# Substitutions in a minibinder for a response regulator receiver protein

The target is a response regulator receiver protein from Anaerohalosphaera lusitana.

Target sequence: MDQMKDSDMSNNILIVDDSVLMRAALKRTIDMVDLEIGSVFEAGDGEEALAVIEKERVDLILSDLNMPNIGGVELVEKLKHDERYAQIPIVVISTESSEVRVEDLMEQGVSDFLHKPFRPNEFRDVLIKNLGVCHGNS

Starting binder sequence: PSIEELERRVQELIRELGELAPEPREGSYDFMGMAFEVAALLQRMKRAKEEGDEEAERRYRRLAERAIREMEDFLRYIRSQ

The predicted pose of the binder on its target:
């Protein structure tokens, strides 16, 4: 029987962005919301993200689109085609986005899209919506 | 300053915000919005530089440096409180 901890039961987040600055900003913003967040993992591209996901329990993925190598679109495709990980909600966070690309990602099963900059309430609502799904026993 | 130096500078400003205002206060989220904006501008600078578009690179640099100064001003304001 696995030990139950707050971090094990909920709210581990993976940030995927090739910019160290962007990851630092997202991590700080997560710290600013008043939610019980477990671990916050980081990856610089989709390949690193896949490696983290295989090693750690991740309840929510926050991903930018514009990354070298495996970008946000490809990462979504890989995760949604793998039944081990297809259930993990993915939120795309971007300062700019193509409406066509956004629509395509939503059709692929992306859970939400959040434009930067965003207000605390907007970010908190996105986190609650997507982590609440992980937390809700249905 | 190089794009990488600007990135490091903003990371330091974010760290300082966390030390000065561990709980969010008025303006903390606007500060983070500026941090996201700088991150995007620096990515555009990299692309412009790779494409040889010197005018775009200079424009993005100016915008990024202005936003960084605003972030610095906010931290000075917090320190004076």
């Amino acid at each position: 029987m696995d030990q139950m901890k707050d971090s094990d039961m909920s709210n581990n987040i993976l940030i995927v962005d090739d910019s160290v600055l962007m990851r630092a900003a997202l991590k700080r913003t997560i710290d600013m919301v008043d939610l019980e967040i477990g671990s916050v993992f980081e990856a610089g591209d989709g390949e690193e993200a896949l490696a983290v996901i295989e090693k750690e329990r991740v309840d929510l993925i926050l991903s930018d689109l514009n990354m070298p190598n495996i970008g946000g679109v490809e990462l979504v495709e890989k995760l949604k085609h793998d039944e081990r990980y297809a259930q993990i909600p993915i939120v795309v966070i971007s300062t700019e986005s193509s409406e066509v690309r956004v629509e395509d990602l939503m059709e692929q099963g992306v859970s939400d899209f959040l434009h930067k900059p965003f207000r605390p309430n907007e970010f908190r609502d996105v986190l609650i919506k997507n982590l609440g799904v992980c937390h809700g026993n249905s | 300053p190089s794009i990488e130096e600007l990135e490091r500078r903003v990371q330091e400003l974010i760290r300082e915000l966390g030390e000065l205002a561990p709980e969010p206060r008025e303006g903390s989220y606007d500060f983070m919005g500026m941090a996201f904006e700088v991150a995007a501008l620096l990515q555009r600078m990299k692309r412009a530089k790779e494409e040889g578009d010197e005018e775009a690179e200079r424009r993005y640099r100016r915008l990024a440096e202005r936003a960084i100064r605003e972030m610095e001003d906010f931290l000075r304001y917090i320190r004076s409180q």

All structures and outcomes here are model-based predictions, and none has been tested experimentally.

## Step 1

Valine in place of Gln11 and arginine in place of Glu50: predicted binding improves over the starting design. On the binder's first helix, Val11 keeps the glutamine's contact with target Leu21 and adds target Ala24, plausibly a better match for these nonpolar neighbours. Position 50, on the second helix, has no consistent contact before or after, and binder Gln43 loses its hydrogen bond to target Asp18. Neither substitution is tested alone, and both carry forward in the new incumbent, the best design so far.

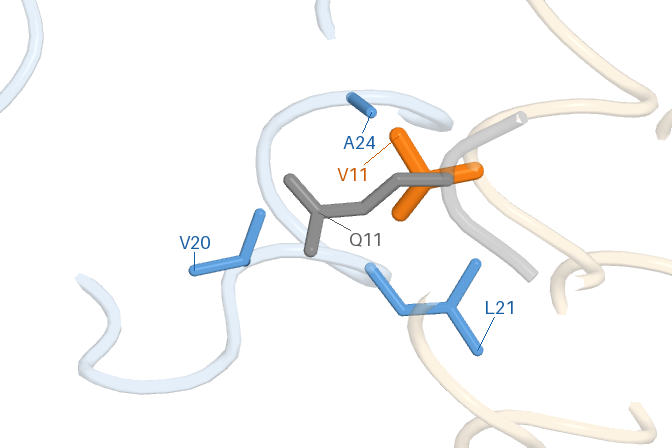
Valine in place of Gln11 near target Val20, Leu21 and Ala24, with the old side chain gray, the new one orange and target residues blue. Here and below, any dashes link polar atoms that lie close in one sampled model; some don't hold up in repeat predictions, and the text doesn't count them.

## Step 2

Leucine in place of Glu7 and isoleucine in place of Ser28 probably make binding much looser than the incumbent's. Leu7, on the first helix, adds target Val20 to the existing Leu21 contact. Ile28, on the second, rests against target Met32, which the serine only grazed. These added hydrophobic contacts do not explain the decline, and the pair is dropped.

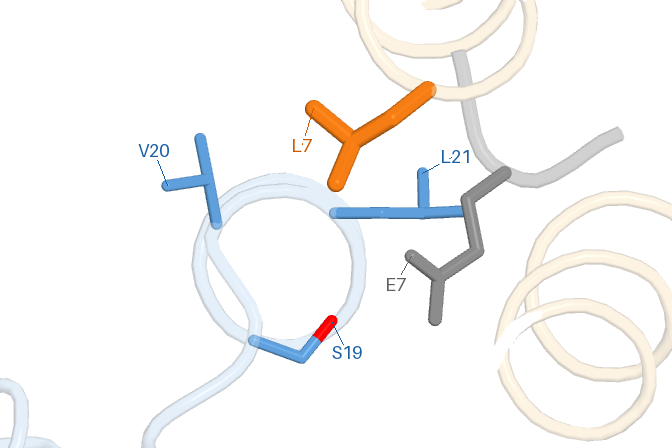
Leucine in place of Glu7, with target Ser19, Val20 and Leu21.

## Step 3

With tryptophan in place of Val10 and methionine in place of Ala35, the binder is predicted to bind far more weakly than the incumbent. Val10 lay against target Leu21, while Ala35, on the second helix, skimmed target Leu21 and Ala25. The variant cannot be placed reliably on the target, so its contacts are unknown. One or both larger side chains may lack room, and neither is kept.

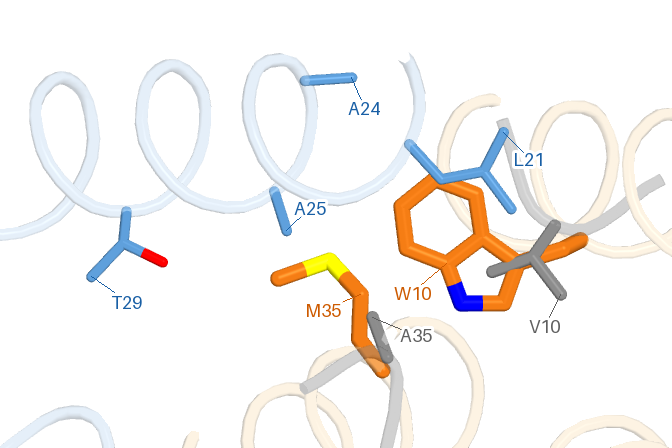
Tryptophan in place of Val10 and methionine in place of Ala35, with target Leu21, Ala24, Ala25 and Thr29.

## Step 4

Glutamine in place of Ala35 and serine in place of Gln43: modelled binding deteriorates sharply. Gln35 presses against target Ala25 and hydrogen-bonds to its backbone and to target Thr29. Ser43, further along the second helix, loses a faint contact with target Lys116.

Nearby, binder Tyr29 leaves target Met32, and the binder's own Met32 trades target Ala25 and Arg28 for Thr29. As in step 3, a larger residue at position 35 may disturb a close fit, here despite new hydrogen bonds. The incumbent stands.

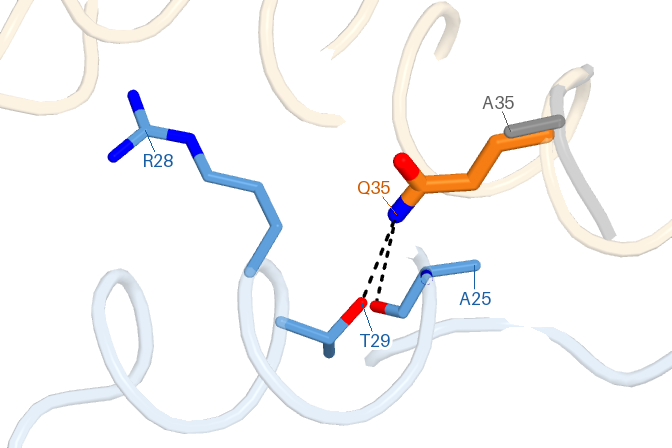
Glutamine in place of Ala35, with target Ala25, Arg28 and Thr29.

## Step 5

Lysine in place of Glu7 and glutamine in place of Phe36 give a binder that is probably far looser than the incumbent. Glu7 touched only target Leu21, whereas Phe36, on the second helix, sat among target Met22, Ala25, Leu26, Thr29, Phe118 and Pro120. No dependable binding arrangement emerges. Putting a polar amide into that largely hydrophobic pocket is the likelier cause, though the lysine may contribute. Both are discarded.

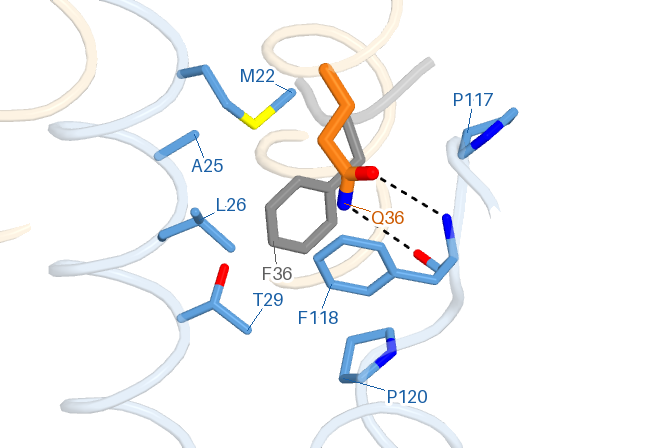
Glutamine in place of Phe36, with target residues including Met22, Leu26, Thr29 and Phe118.

## Step 6

With valine in place of Pro24 and histidine in place of Gln43, the binder is expected to bind about as strongly as the incumbent. In the loop after the first helix, Val24 meets target Met32 as the proline did, suggesting that either compact nonpolar residue serves. His43 exchanges a marginal contact with target Lys116 for one with target Asn66. The incumbent is unchanged.

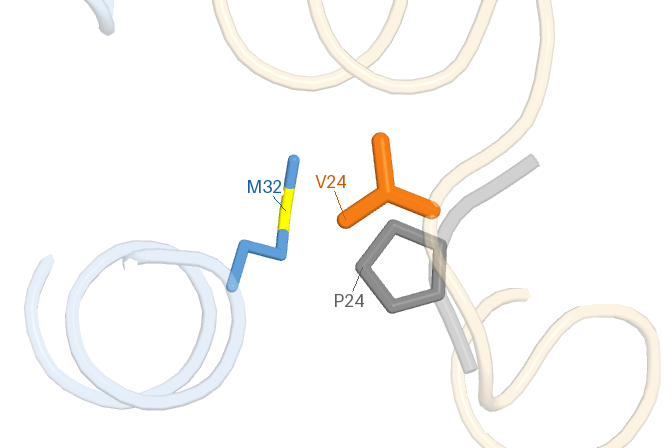
Valine in place of Pro24, with target Met32.

## Step 7

Glutamine in place of Glu37 and isoleucine in place of Ala39, both on the second helix: predicted binding improves over the incumbent. Position 37 brushes target Pro117 before and after. Ile39 reaches target Met22 as well as Leu21, where the alanine reached only Leu21.

Fuller coverage of this hydrophobic patch may explain the gain, although removing the glutamate's charge could also matter. Binder Val11 loses target Ala24 and binder Phe36 loses target Pro120, yet the pair becomes part of the incumbent.

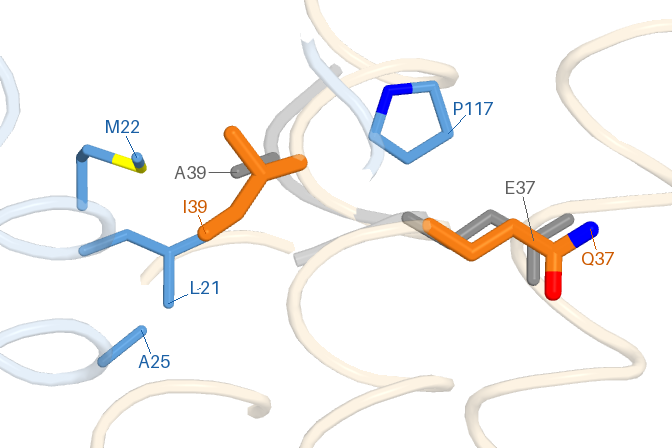
Isoleucine in place of Ala39 and glutamine in place of Glu37, with target Leu21, Met22, Ala25 and Pro117.

## Step 8

Valine in place of Ala40 and glutamate in place of Gln43 probably tighten binding relative to the incumbent. Both positions look from the second helix toward target loops. Ala40 contacted only target Pro117, while Val40 also reaches Thr95 and Lys116. Gln43, which in the incumbent hydrogen-bonds to target Lys116, gives way to a salt bridge with the same residue.

Lysine offers both a hydrocarbon stem and a positive tip, so a nonpolar neighbour and an acidic partner plausibly complement it. Their separate shares are unknown, and both carry forward.

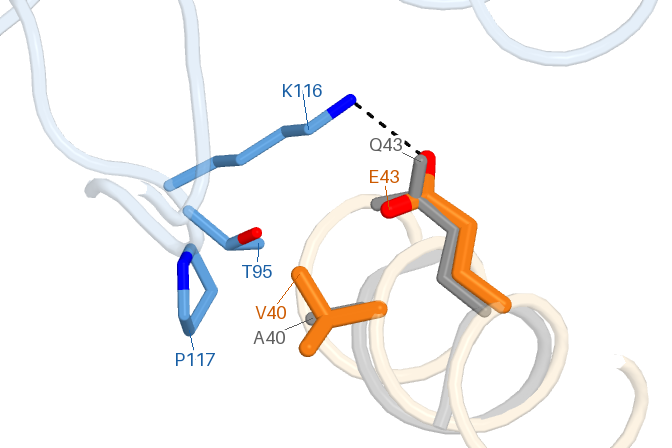
Valine in place of Ala40 and glutamate in place of Gln43, with target Thr95, Lys116 and Pro117.

## Step 9

With alanine in place of Pro22 and glutamate in place of Phe36, the binder is predicted to bind far more weakly. The backbone of Pro22, in the loop, hydrogen-bonded to target Arg28, and Phe36 filled the hydrophobic pocket. The variant has no trustworthy placement on the target. Burying a charge is generally costly, and together with step 5 this suggests that the pocket needs a nonpolar occupant. A more flexible loop may add to the loss. Neither substitution stays.

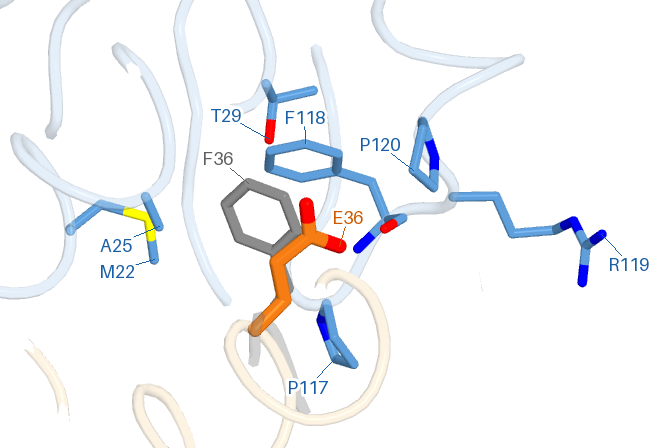
Glutamate in place of Phe36, with target residues including Met22, Ala25, Thr29 and Phe118.

## Step 10

Isoleucine in place of Gln37 and asparagine in place of Glu43: computed binding holds steady versus the incumbent. Ile37 lies against target Pro117, as the glutamine now does. Asn43 gives up the salt bridge to target Lys116, and binder Val40 loses target Thr95. Either these contacts are worth little or the more hydrophobic isoleucine compensates for them. The incumbent remains.

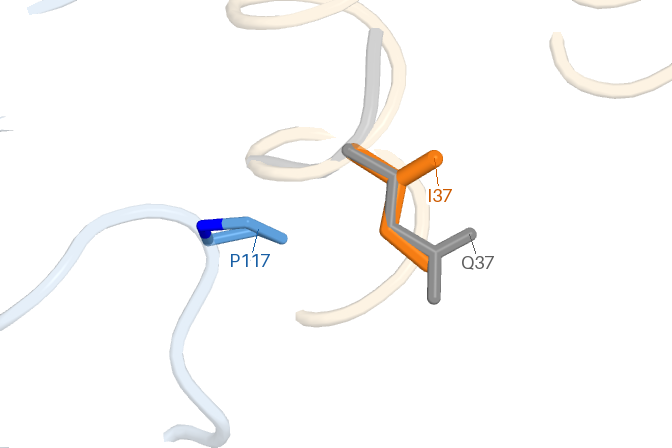
Isoleucine in place of Gln37, with target Pro117.

## Step 11

Isoleucine in place of Tyr29 and leucine in place of Glu43 probably loosen binding greatly. Near the start of the second helix, Tyr29 spanned target Met32, Pro120 and Asn121, of which Ile29 retains only Pro120. Leu43 swaps the salt bridge for a glancing contact with target Thr95.

Binder Glu7 also leaves target Leu21, Gln37 leaves target Pro117, and Pro22 loses its hydrogen bond to target Arg28. Step 10 tolerated losing the salt bridge, so these scattered losses may reflect a wider shift in fit. The pair is dropped.

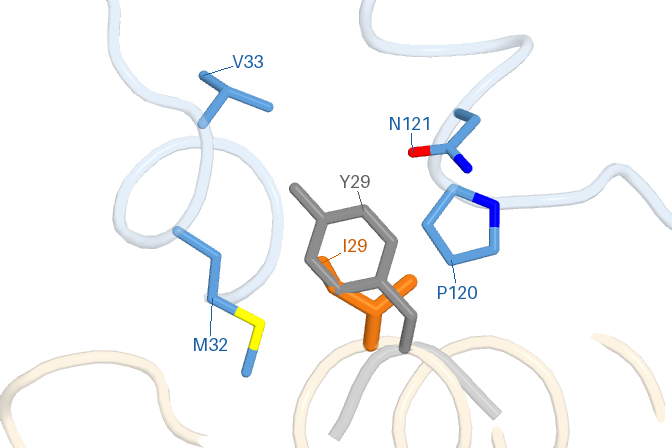
Isoleucine in place of Tyr29, with target Met32, Val33, Pro120 and Asn121.

## Step 12

With glutamate in place of Gly18 and lysine in place of Tyr29, the binder is expected to bind about as strongly as the incumbent. Glu18, on the first helix, settles against target Arg28, which the glycine hardly reached, but also approaches the like-charged target Asp31. Lys29 loses target Met32, keeps Pro120 and hydrogen-bonds to Asn121. Gains and losses may cancel, and an aromatic ring appears dispensable at position 29. Neither substitution is adopted.

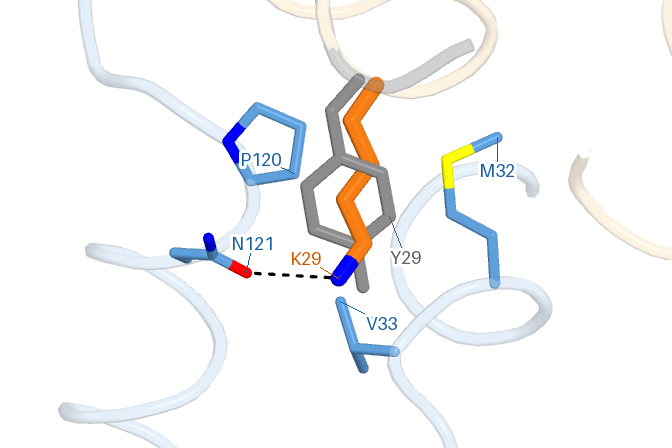
Lysine in place of Tyr29, with target Met32, Val33, Pro120 and Asn121.

## Step 13

Glycine in place of Leu17 and glutamate in place of Gly18: predicted binding deteriorates sharply. Glu18 again meets target Arg28, while Gly17 loses the leucine's slight contact with target Met32. Binder Val11 leaves target Leu21, Pro24 leaves target Met32, and Pro22 loses its bond to target Arg28.

Since Glu18 was tolerated in step 12, albeit with another partner, suspicion falls on Gly17. Glycine tends to destabilize helices, and the leucine may support the adjoining loop. The incumbent stands.

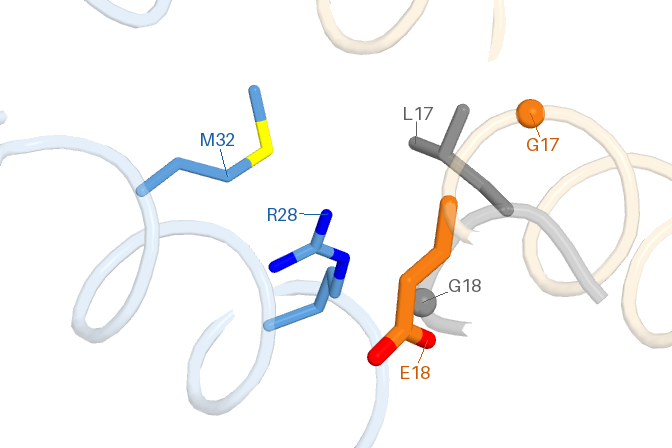
Glutamate in place of Gly18 and glycine in place of Leu17, with target Arg28 and Met32.

## Step 14

Asparagine in place of Tyr29 and phenylalanine in place of Leu42 leave binding probably indistinguishable from the incumbent's. Asn29 keeps target Pro120 but loses Met32 and Asn121. On the second helix, Phe42 makes firm contact with target Leu21, which the leucine only skimmed. That may offset the smaller residue at position 29, or both changes may matter little. Neither carries forward.

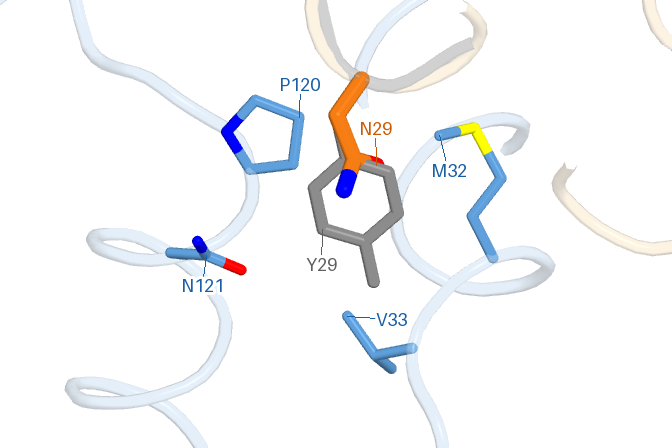
Asparagine in place of Tyr29, with target Met32, Val33, Pro120 and Asn121.

## Step 15

With phenylalanine in place of Ser28 and aspartate in place of Tyr29, the binder is predicted to bind more weakly than the incumbent. Phe28 covers target Arg28, Thr29 and Met32, where the serine only grazed Met32. Asp29 keeps target Pro120, loses Met32 and Asn121, and forms a salt bridge with target Arg124.

Meanwhile, binder Glu7 leaves target Leu21, the two chains' Met32 residues separate, and Pro22 loses its bond to target Arg28. Read alongside step 2, this hints that bulk at position 28 is unhelpful. Both are discarded.

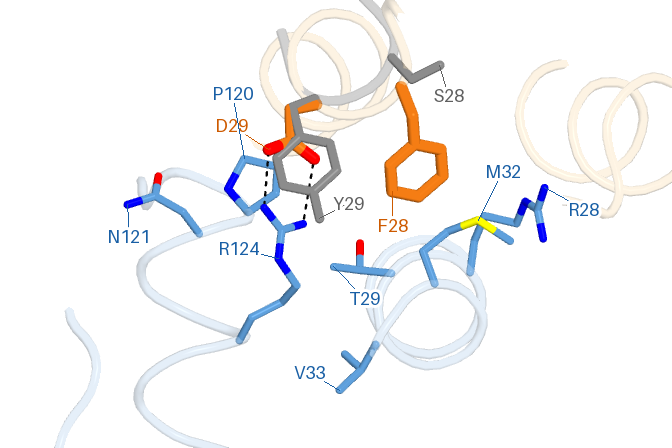
Aspartate in place of Tyr29 and phenylalanine in place of Ser28, with target residues including Arg28, Met32, Pro120 and Arg124.

## Step 16

Tryptophan in place of both Pro22 and Ile39: modelled binding deteriorates greatly. Trp22 loses the backbone hydrogen bond to target Arg28 and finds no lasting contact. Trp39 keeps target Leu21 and Met22, adds Thr95 and Lys116, and hydrogen-bonds to target Ser19.

Binder Val11 regains target Ala24 and Phe36 regains target Pro120, but Phe36 loses target Thr29, Gln37 loses target Pro117, and Val40 loses target Thr95. The large ring at position 39 may displace its neighbours, the loop may suffer without proline, or both. Neither is kept.

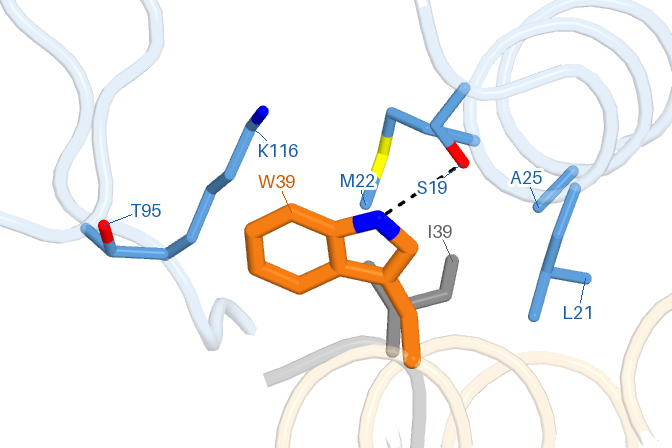
Tryptophan in place of Ile39, with target Ser19, Leu21, Met22, Ala25, Thr95 and Lys116.

## The final design and what the target favors

The best design overall comes from step 8 and carries Val11, Gln37, Ile39, Val40, Glu43 and Arg50. It is predicted to bind far better than the start, with a confidently modelled interface.

Final binder sequence: PSIEELERRVVELIRELGELAPEPREGSYDFMGMAFQVIVLLERMKRAKREGDEEAERRYRRLAERAIREMEDFLRYIRSQ

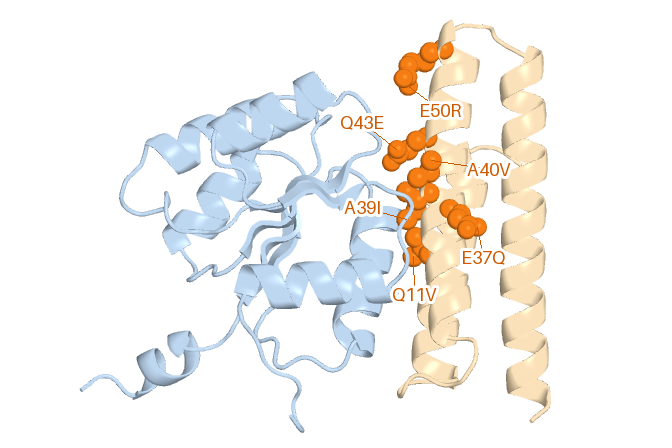
The whole final complex, with the target pale blue, the binder pale orange and side chains that differ from the start as orange spheres.

The predictions favor a hydrophobic centre, with binder Phe36 among target Met22, Ala25, Leu26, Thr29 and Phe118. Around it they favor moderately sized nonpolar side chains: binder Val10, Val11 and Ile39 against target Leu21, binder Ile14 and Met32 against target Ala25 and Arg28, and binder Val40 against target Thr95, Lys116 and Pro117.

At the edges, the favored design pairs binder Glu43 with target Lys116, though asparagine is tolerated. Binder position 24 accepts proline or valine, position 37 glutamine or isoleucine, and position 29 tyrosine, lysine or asparagine in the combinations tried. The backbone hydrogen bond from binder Pro22 to target Arg28 looks worth preserving, since its loss repeatedly accompanies weaker predicted binding.

Because substitutions come in pairs, the cautions are inferences. The predictions disfavor polar or charged residues at binder position 36, glycine at 17, replacement of Pro22, larger residues at 28 and 35, and tryptophan at 10 or 39. Overall, they favor modest additions that preserve the existing fit over new contacts that unsettle their neighbours.